Reading substitutions in a nanobody against a plasmid stabilization protein

The target is a plasmid stabilization protein from Verrucomicrobiaceae, possibly a single domain of it: MLPAVFHQEAIQELEEAVVWYAERSPRVAARFQEAIEAGVRSAQEHPERHAFLRQTGKRAVRLDRYPYLIVYEQHPGHIWINAIAHEKRHPDYWLGREL

The starting binder is a nanobody, numbered sequentially along its chain: QVQLQESGGGLVQAGGSLRLSCAASGSSISNSLVGWYRQAPGKEREQVAGIDSGGSAAYADSVKGRFTISRDNDTVYLQMNSLKPEDTAVYYCAAFVQLRGTTWWDAAYWGQGTQVTVSS

Modelled complex:
Amino acid sequence: MLPAVFHQEAIQELEEAVVWYAERSPRVAARFQEAIEAGVRSAQEHPERHAFLRQTGKRAVRLDRYPYLIVYEQHPGHIWINAIAHEKRHPDYWLGREL
Amino acid sequence: QVQLQESGGGLVQAGGSLRLSCAASGSSISNSLVGWYRQAPGKEREQVAGIDSGGSAAYADSVKGRFTISRDNDTVYLQMNSLKPEDTAVYYCAAFVQLRGTTWWDAAYWGQGTQVTVSS
């Protein structure tokens, strides 16, 4: 299983989303966090399984019950998590993220 | 706080060898993930090699068989053999650590870079 390395802004996006759900329901926020952890684990175990986002060179895990993407790319020895992105946001804001 | 310093870069003829070093100070990086990255003019930075705390190494296809990453305590090395003009770039080391827990690698420390130039 490859290590997951996060862009600083991806961590911030995750924390913001968790806060947003927790203000509505702590139980939903916990389930959202579990869904993110499971999605990241899927990318760690099977990094080539998930589809590319068109013209970005990056892959995404789509969450089943939440409108979020885990945007990542594979590097030697790890995966790089670029964004925890809402599905309706245009990818321009995270395309330039680098290690 | 971790500070990383690369050394060992320079000018070399095609087919030659160089050994890069990445020395850590401040805090230990023995439990970190460490990678060597390079960036050529007009190109995106790319990872060429990585090594975990247990010494397991991985390589980009473009350097596999020519480059070897290794570690000894708080120093990480990149042995570069059979160098090509296409390997010309600034080489960086990076260490990734877990600051928020033990699951994800959520902080990065970078060196200043060392120039490698391979002439025809």

Every structure and binding effect described here is a computed prediction, not a measurement.

What happens with L33F, at a binder CDR1 leucine that rests against the target's P3?

Prediction: The variant about ties with the starting design, which remains the running best. The binder adopts a different pose, with F33 against the target's Q55, T56, G57 and L95, so the tie does not show that phenylalanine fits the original site.

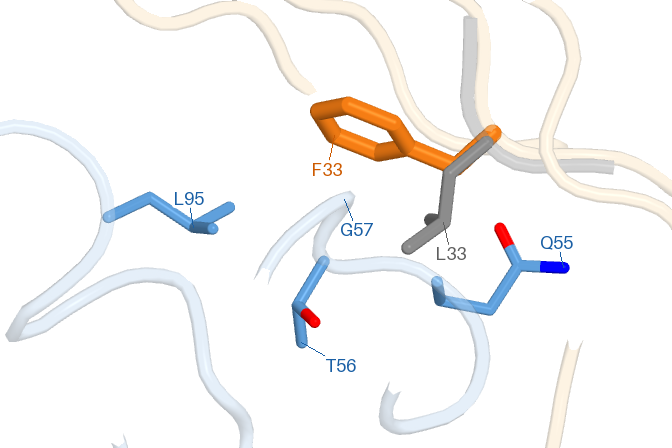
L33F near target Q55, T56, G57 and L95, with the old binder laid onto the new pose; the old side chain is gray, the new one orange and target residues blue. In every panel, a dashed line is a polar contact in that particular model; some don't hold up in repeat predictions, and the text doesn't count them.

The binder's F96, in CDR3, lies against V5 and H78 on the target's strands. How does F96V fare?

Prediction: Predicted affinity falls sharply, and no reliable pose emerges. Valine is hydrophobic but probably too short to cover the surface that the ring does.

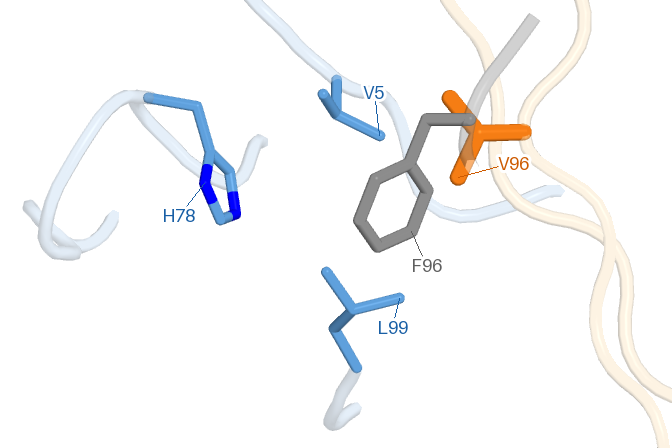
F96V with target V5, H78 and L99.

What does R100N do, given that this binder CDR3 arginine has no consistent contact with the target?

Prediction: It is expected to hurt greatly, and the binder cannot be placed with confidence. The contacts do not explain this; arginine may contribute through its charge or the shape of the loop.

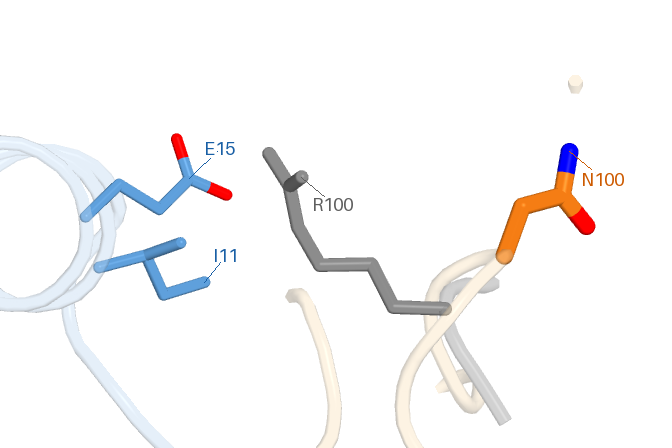
R100N with target I11 and E15.

The binder's W104, in CDR3, nestles between the target's strand residue F6 and helix residues L14, E37 and V40. What is the effect of W104F?

Prediction: The variant comes out far behind in the prediction, with its pose uncertain. A single ring likely fills this largely hydrophobic site less completely than tryptophan's fused rings.

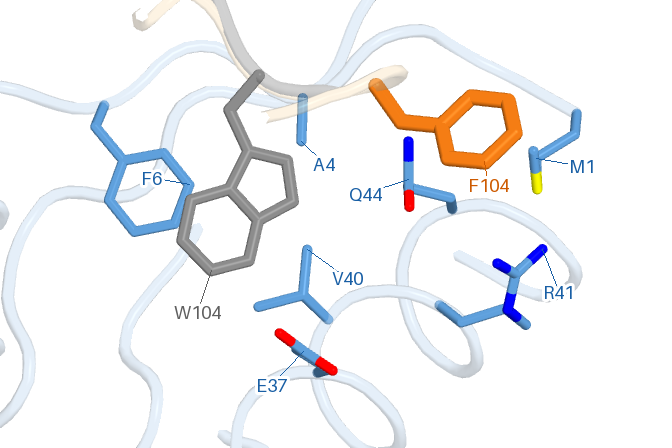
W104F with target M1, A4, F6, E37, V40, R41 and Q44.

What about L33F+A58L+W104V? The binder's L33 touches target P3, its CDR2 residue A58 touches P76, and W104 sits among F6, L14, E37 and V40.

Prediction: Predicted affinity is about unchanged, and the running best stays. The pose shifts: F33 meets the target's Q55, T56 and G57, L58 meets L95, and V104 forms a backbone hydrogen bond with R54. L33F alone reaches a similar patch, so it may drive the move, which could explain why losing the tryptophan is tolerated here.

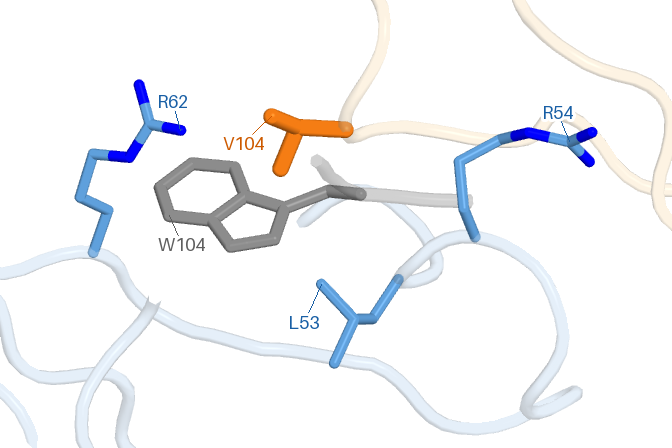
W104V near target L53, R54 and R62, with the old binder laid onto the new pose.

How does W104I+W105F+A107V compare? In the binder's CDR3, W104 fills the site by target F6, and A107 has no stable contact. W105 lies against target P3 and V5, while its backbone hydrogen-bonds to the backbones of A4 and F6.

Prediction: This variant is predicted to bind much worse and has no dependable pose. Shrinking both tryptophans plausibly removes much hydrophobic packing, though no single substitution can be blamed.

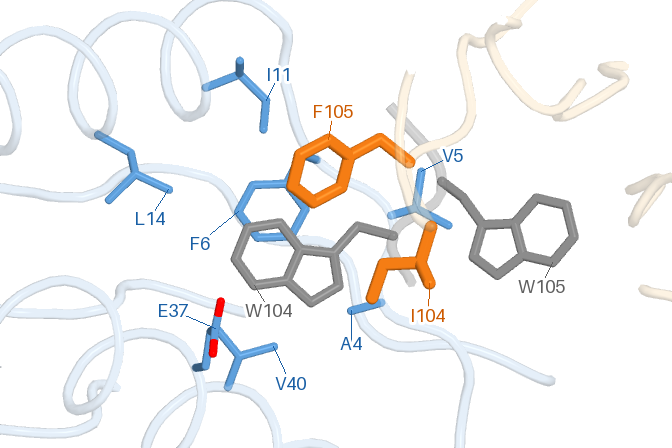
W105F and W104I near target A4, V5, F6, I11, L14, E37 and V40, with the variant laid onto the earlier design's pose.

Where does L33M land, putting methionine in place of the binder leucine beside target P3?

Prediction: Far behind the running best in the prediction, with no clear placement on the target. Methionine's longer, more flexible chain may sit less snugly against the proline.

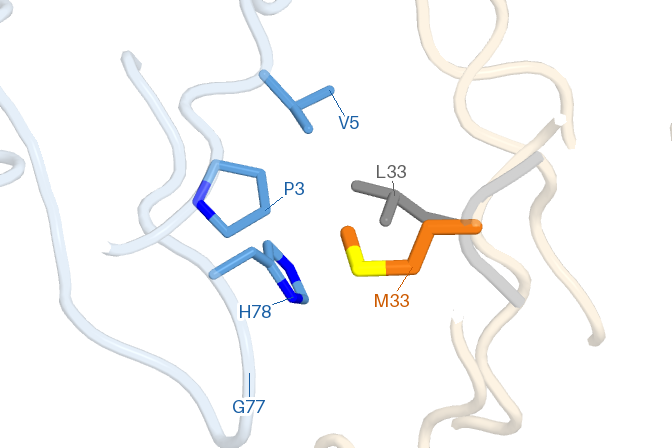
L33M with target P3, V5, G77 and H78.

And L33I, which gives that same contact with target P3 to an isomer of leucine?

Prediction: Again predicted affinity drops steeply and the pose is unresolved. Isoleucine matches leucine in size but branches nearer the backbone, which suggests that shape matters here.

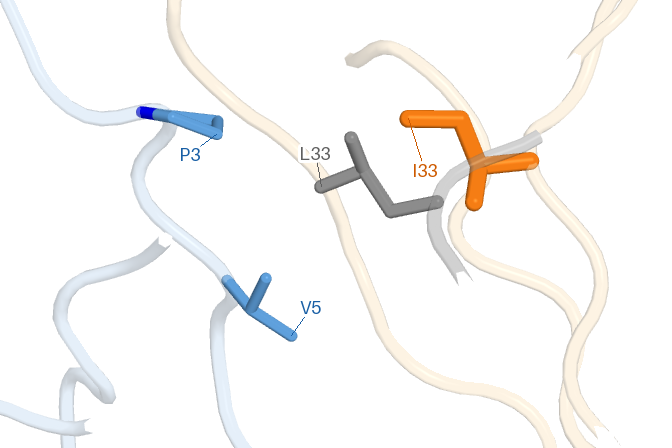
L33I with target P3 and V5.

What follows from L33K+F96S+W105L? The binder's L33 touches target P3, F96 touches V5 and H78, and W105 covers P3 and V5 while pairing with the backbone of A4 and F6.

Prediction: The combination is expected to hurt badly, and no trustworthy pose remains. Adding a charge and removing two aromatic side chains probably spoils the packing around target P3 and V5, but the effects cannot be separated.

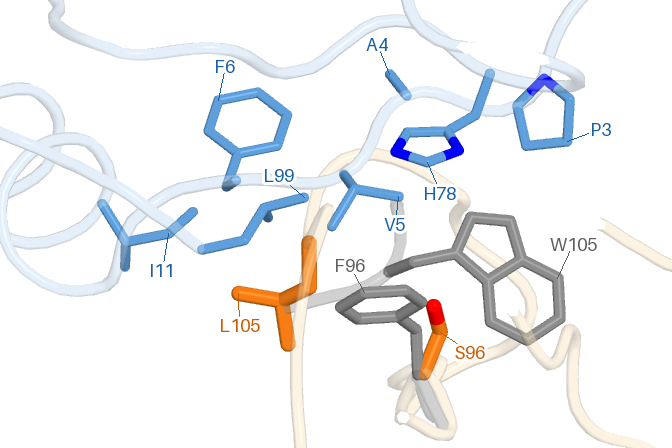
W105L and F96S near target P3, A4, V5, F6, I11, H78 and L99, with the variant laid onto the earlier design's pose.

How does F96N do, with an amide replacing the binder's ring against target V5 and H78?

Prediction: It is predicted to bind far worse, without a settled pose. Small hydrophobic and small polar residues both lose ground here, pointing to a need for a broad ring.

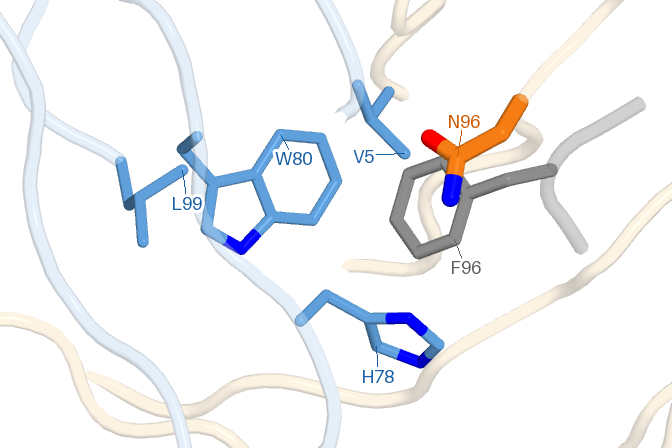
F96N with target V5, H78, W80 and L99.

What comes of W104P, at the binder tryptophan lodged among target F6, L14, E37 and V40?

Prediction: Predicted affinity falls a long way, and the binder's position becomes uncertain. Proline would leave most of the site empty and might distort the backbone pairing of neighbouring W105.

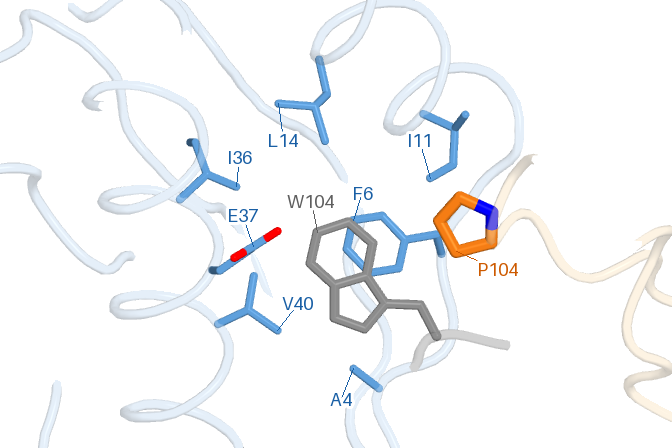
W104P near target A4, F6, I11, L14, I36, E37 and V40, with the variant laid onto the earlier design's pose.

The binder's D106, in CDR3, touches I11 on a target helix. What does the charge reversal D106R do?

Prediction: The variant comes out far ahead in the prediction and becomes the running best. R106 still touches I11, so the contacts alone do not explain the gain. Arginine's long nonpolar stem may suit isoleucine better, and its charge may suit a target helix rich in glutamate, although no salt bridge appears.

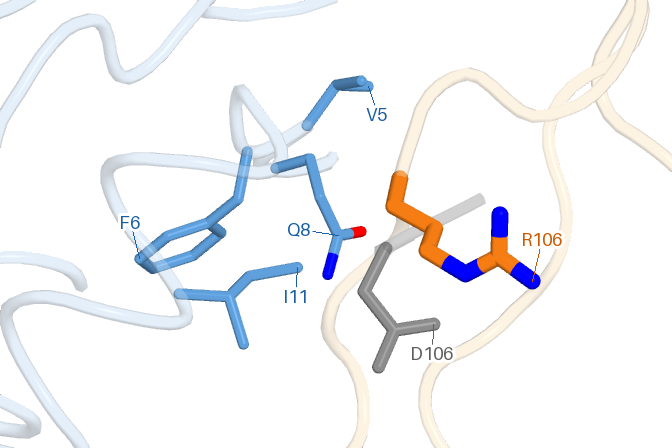
D106R with target V5, F6, Q8 and I11.

With R106 in place, how does Y59N+F96Y+T102S fare? The binder's Y59, in CDR2, only grazes target P76, F96 lies against V5 and H78, and T102, in CDR3, makes no lasting contact.

Prediction: Predicted affinity holds about level, and the running best is unchanged. Each new residue keeps its predecessor's contacts or lack of them. The substitutions may each be neutral, or their effects may cancel.

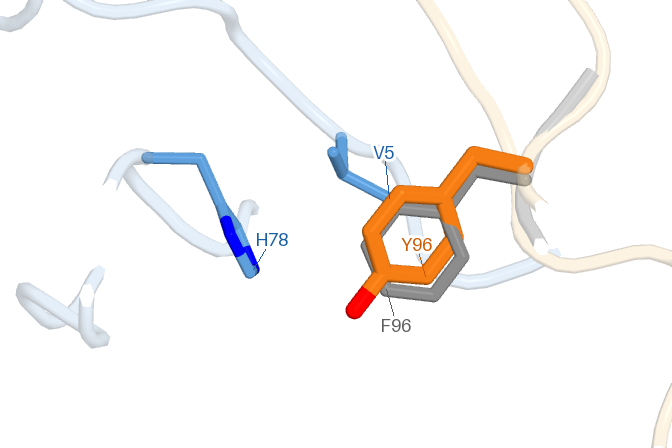
F96Y with target V5 and H78.

What about Y59N+L99I+A107L? The binder's Y59 brushes target P76, its CDR3 residue L99 touches target I11, and A107 now lightly skims the target's V5, F6 and L99.

Prediction: Predicted affinity rises, and all three substitutions join R106 in the running best. N59 and I99 keep the old contacts, L107 settles against the target's L99, and the binder's F96 trades target H78 for that same leucine. Fuller hydrophobic packing at 107 is a plausible cause, but no variant isolates it.

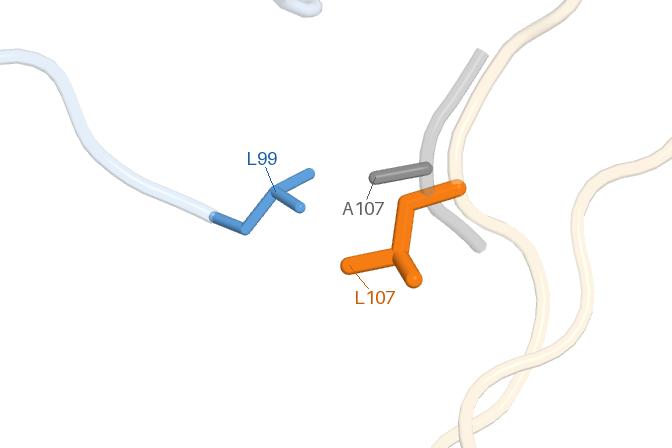
A107L with target L99.

In this background, what does L33Y do at the binder leucine touching target P3?

Prediction: It is expected to hurt considerably and is not kept. Y33 hydrogen-bonds to the target's P76 backbone and H78 and lies against G77 and H78, while the binder's I99 gains target F6. These added contacts do not account for the result; losing leucine's fit against P3 may outweigh them.

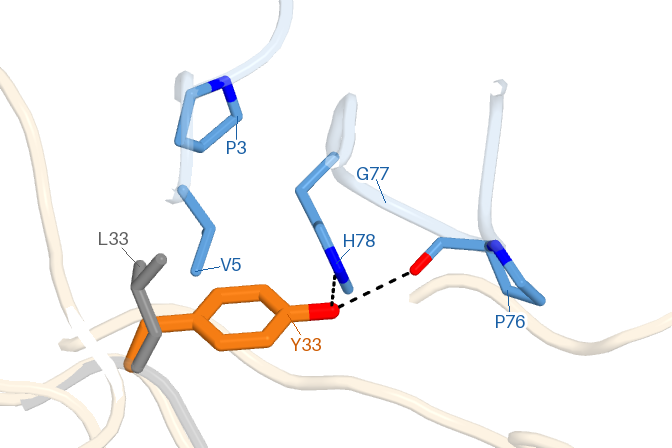
L33Y with target P3, V5, P76, G77 and H78.

The binder's F96 now touches the target's V5 and L99. How does F96Y compare on its own?

Prediction: It is predicted to bind better and becomes the running best. Y96 lies against target V5 and H78. Elsewhere, the binder's R45 gains target L99, I99 gains F6, and L107 gains W80. Keeping the ring while adding a hydroxyl may seat the interface more closely. The earlier tie involving F96Y suggests that the benefit depends on the accompanying substitutions.

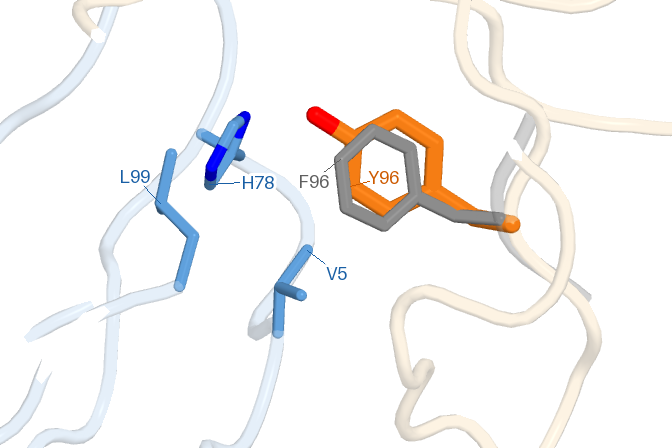
F96Y with target V5, H78 and L99.

The best design overall carries Y59N+F96Y+L99I+D106R+A107L, has a confidently modelled interface, and is predicted to bind far better than the start: QVQLQESGGGLVQAGGSLRLSCAASGSSISNSLVGWYRQAPGKEREQVAGIDSGGSAANADSVKGRFTISRDNDTVYLQMNSLKPEDTAVYYCAAYVQIRGTTWWRLAYWGQGTQVTVSS

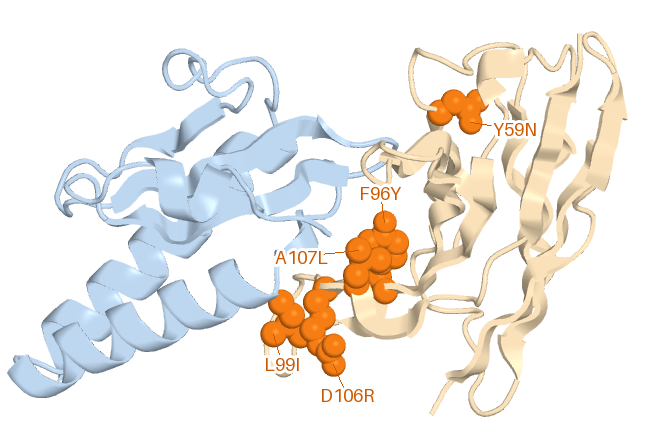
The whole final complex, with the target pale blue, the binder pale orange and side chains that differ from the start as orange spheres.

What does this target want from a binder? The predictions favor a largely hydrophobic interface led by CDR3. Tryptophan at binder position 104 fills the site formed by target F6, L14, E37 and V40, while W105 covers V5 and pairs with the backbone of A4 and F6. Position 96 favors an aromatic ring against target V5 and H78, with tyrosine preferred in the final background. Arginine at 106, beside target I11, gives the largest predicted gain. The binder's I99, against target F6 and I11, and L107, against target W80 and L99, are favored as part of a group with N59.

Around this core, the binder's L33 fits target P3, and its Q47 and A58 meet P76. Framework residues Y37, R45 and W110 gather around the target's L99. The binder's E44 lies near the target's E98, an untested pairing of like charges.

In this pose, the predictions argue against shrinking binder positions 96 or 104, keeping aspartate at 106, replacing L33 even with a close relative, or swapping R100 for asparagine. They also caution that a residue with few contacts can matter, and that added hydrogen bonds need not raise predicted affinity.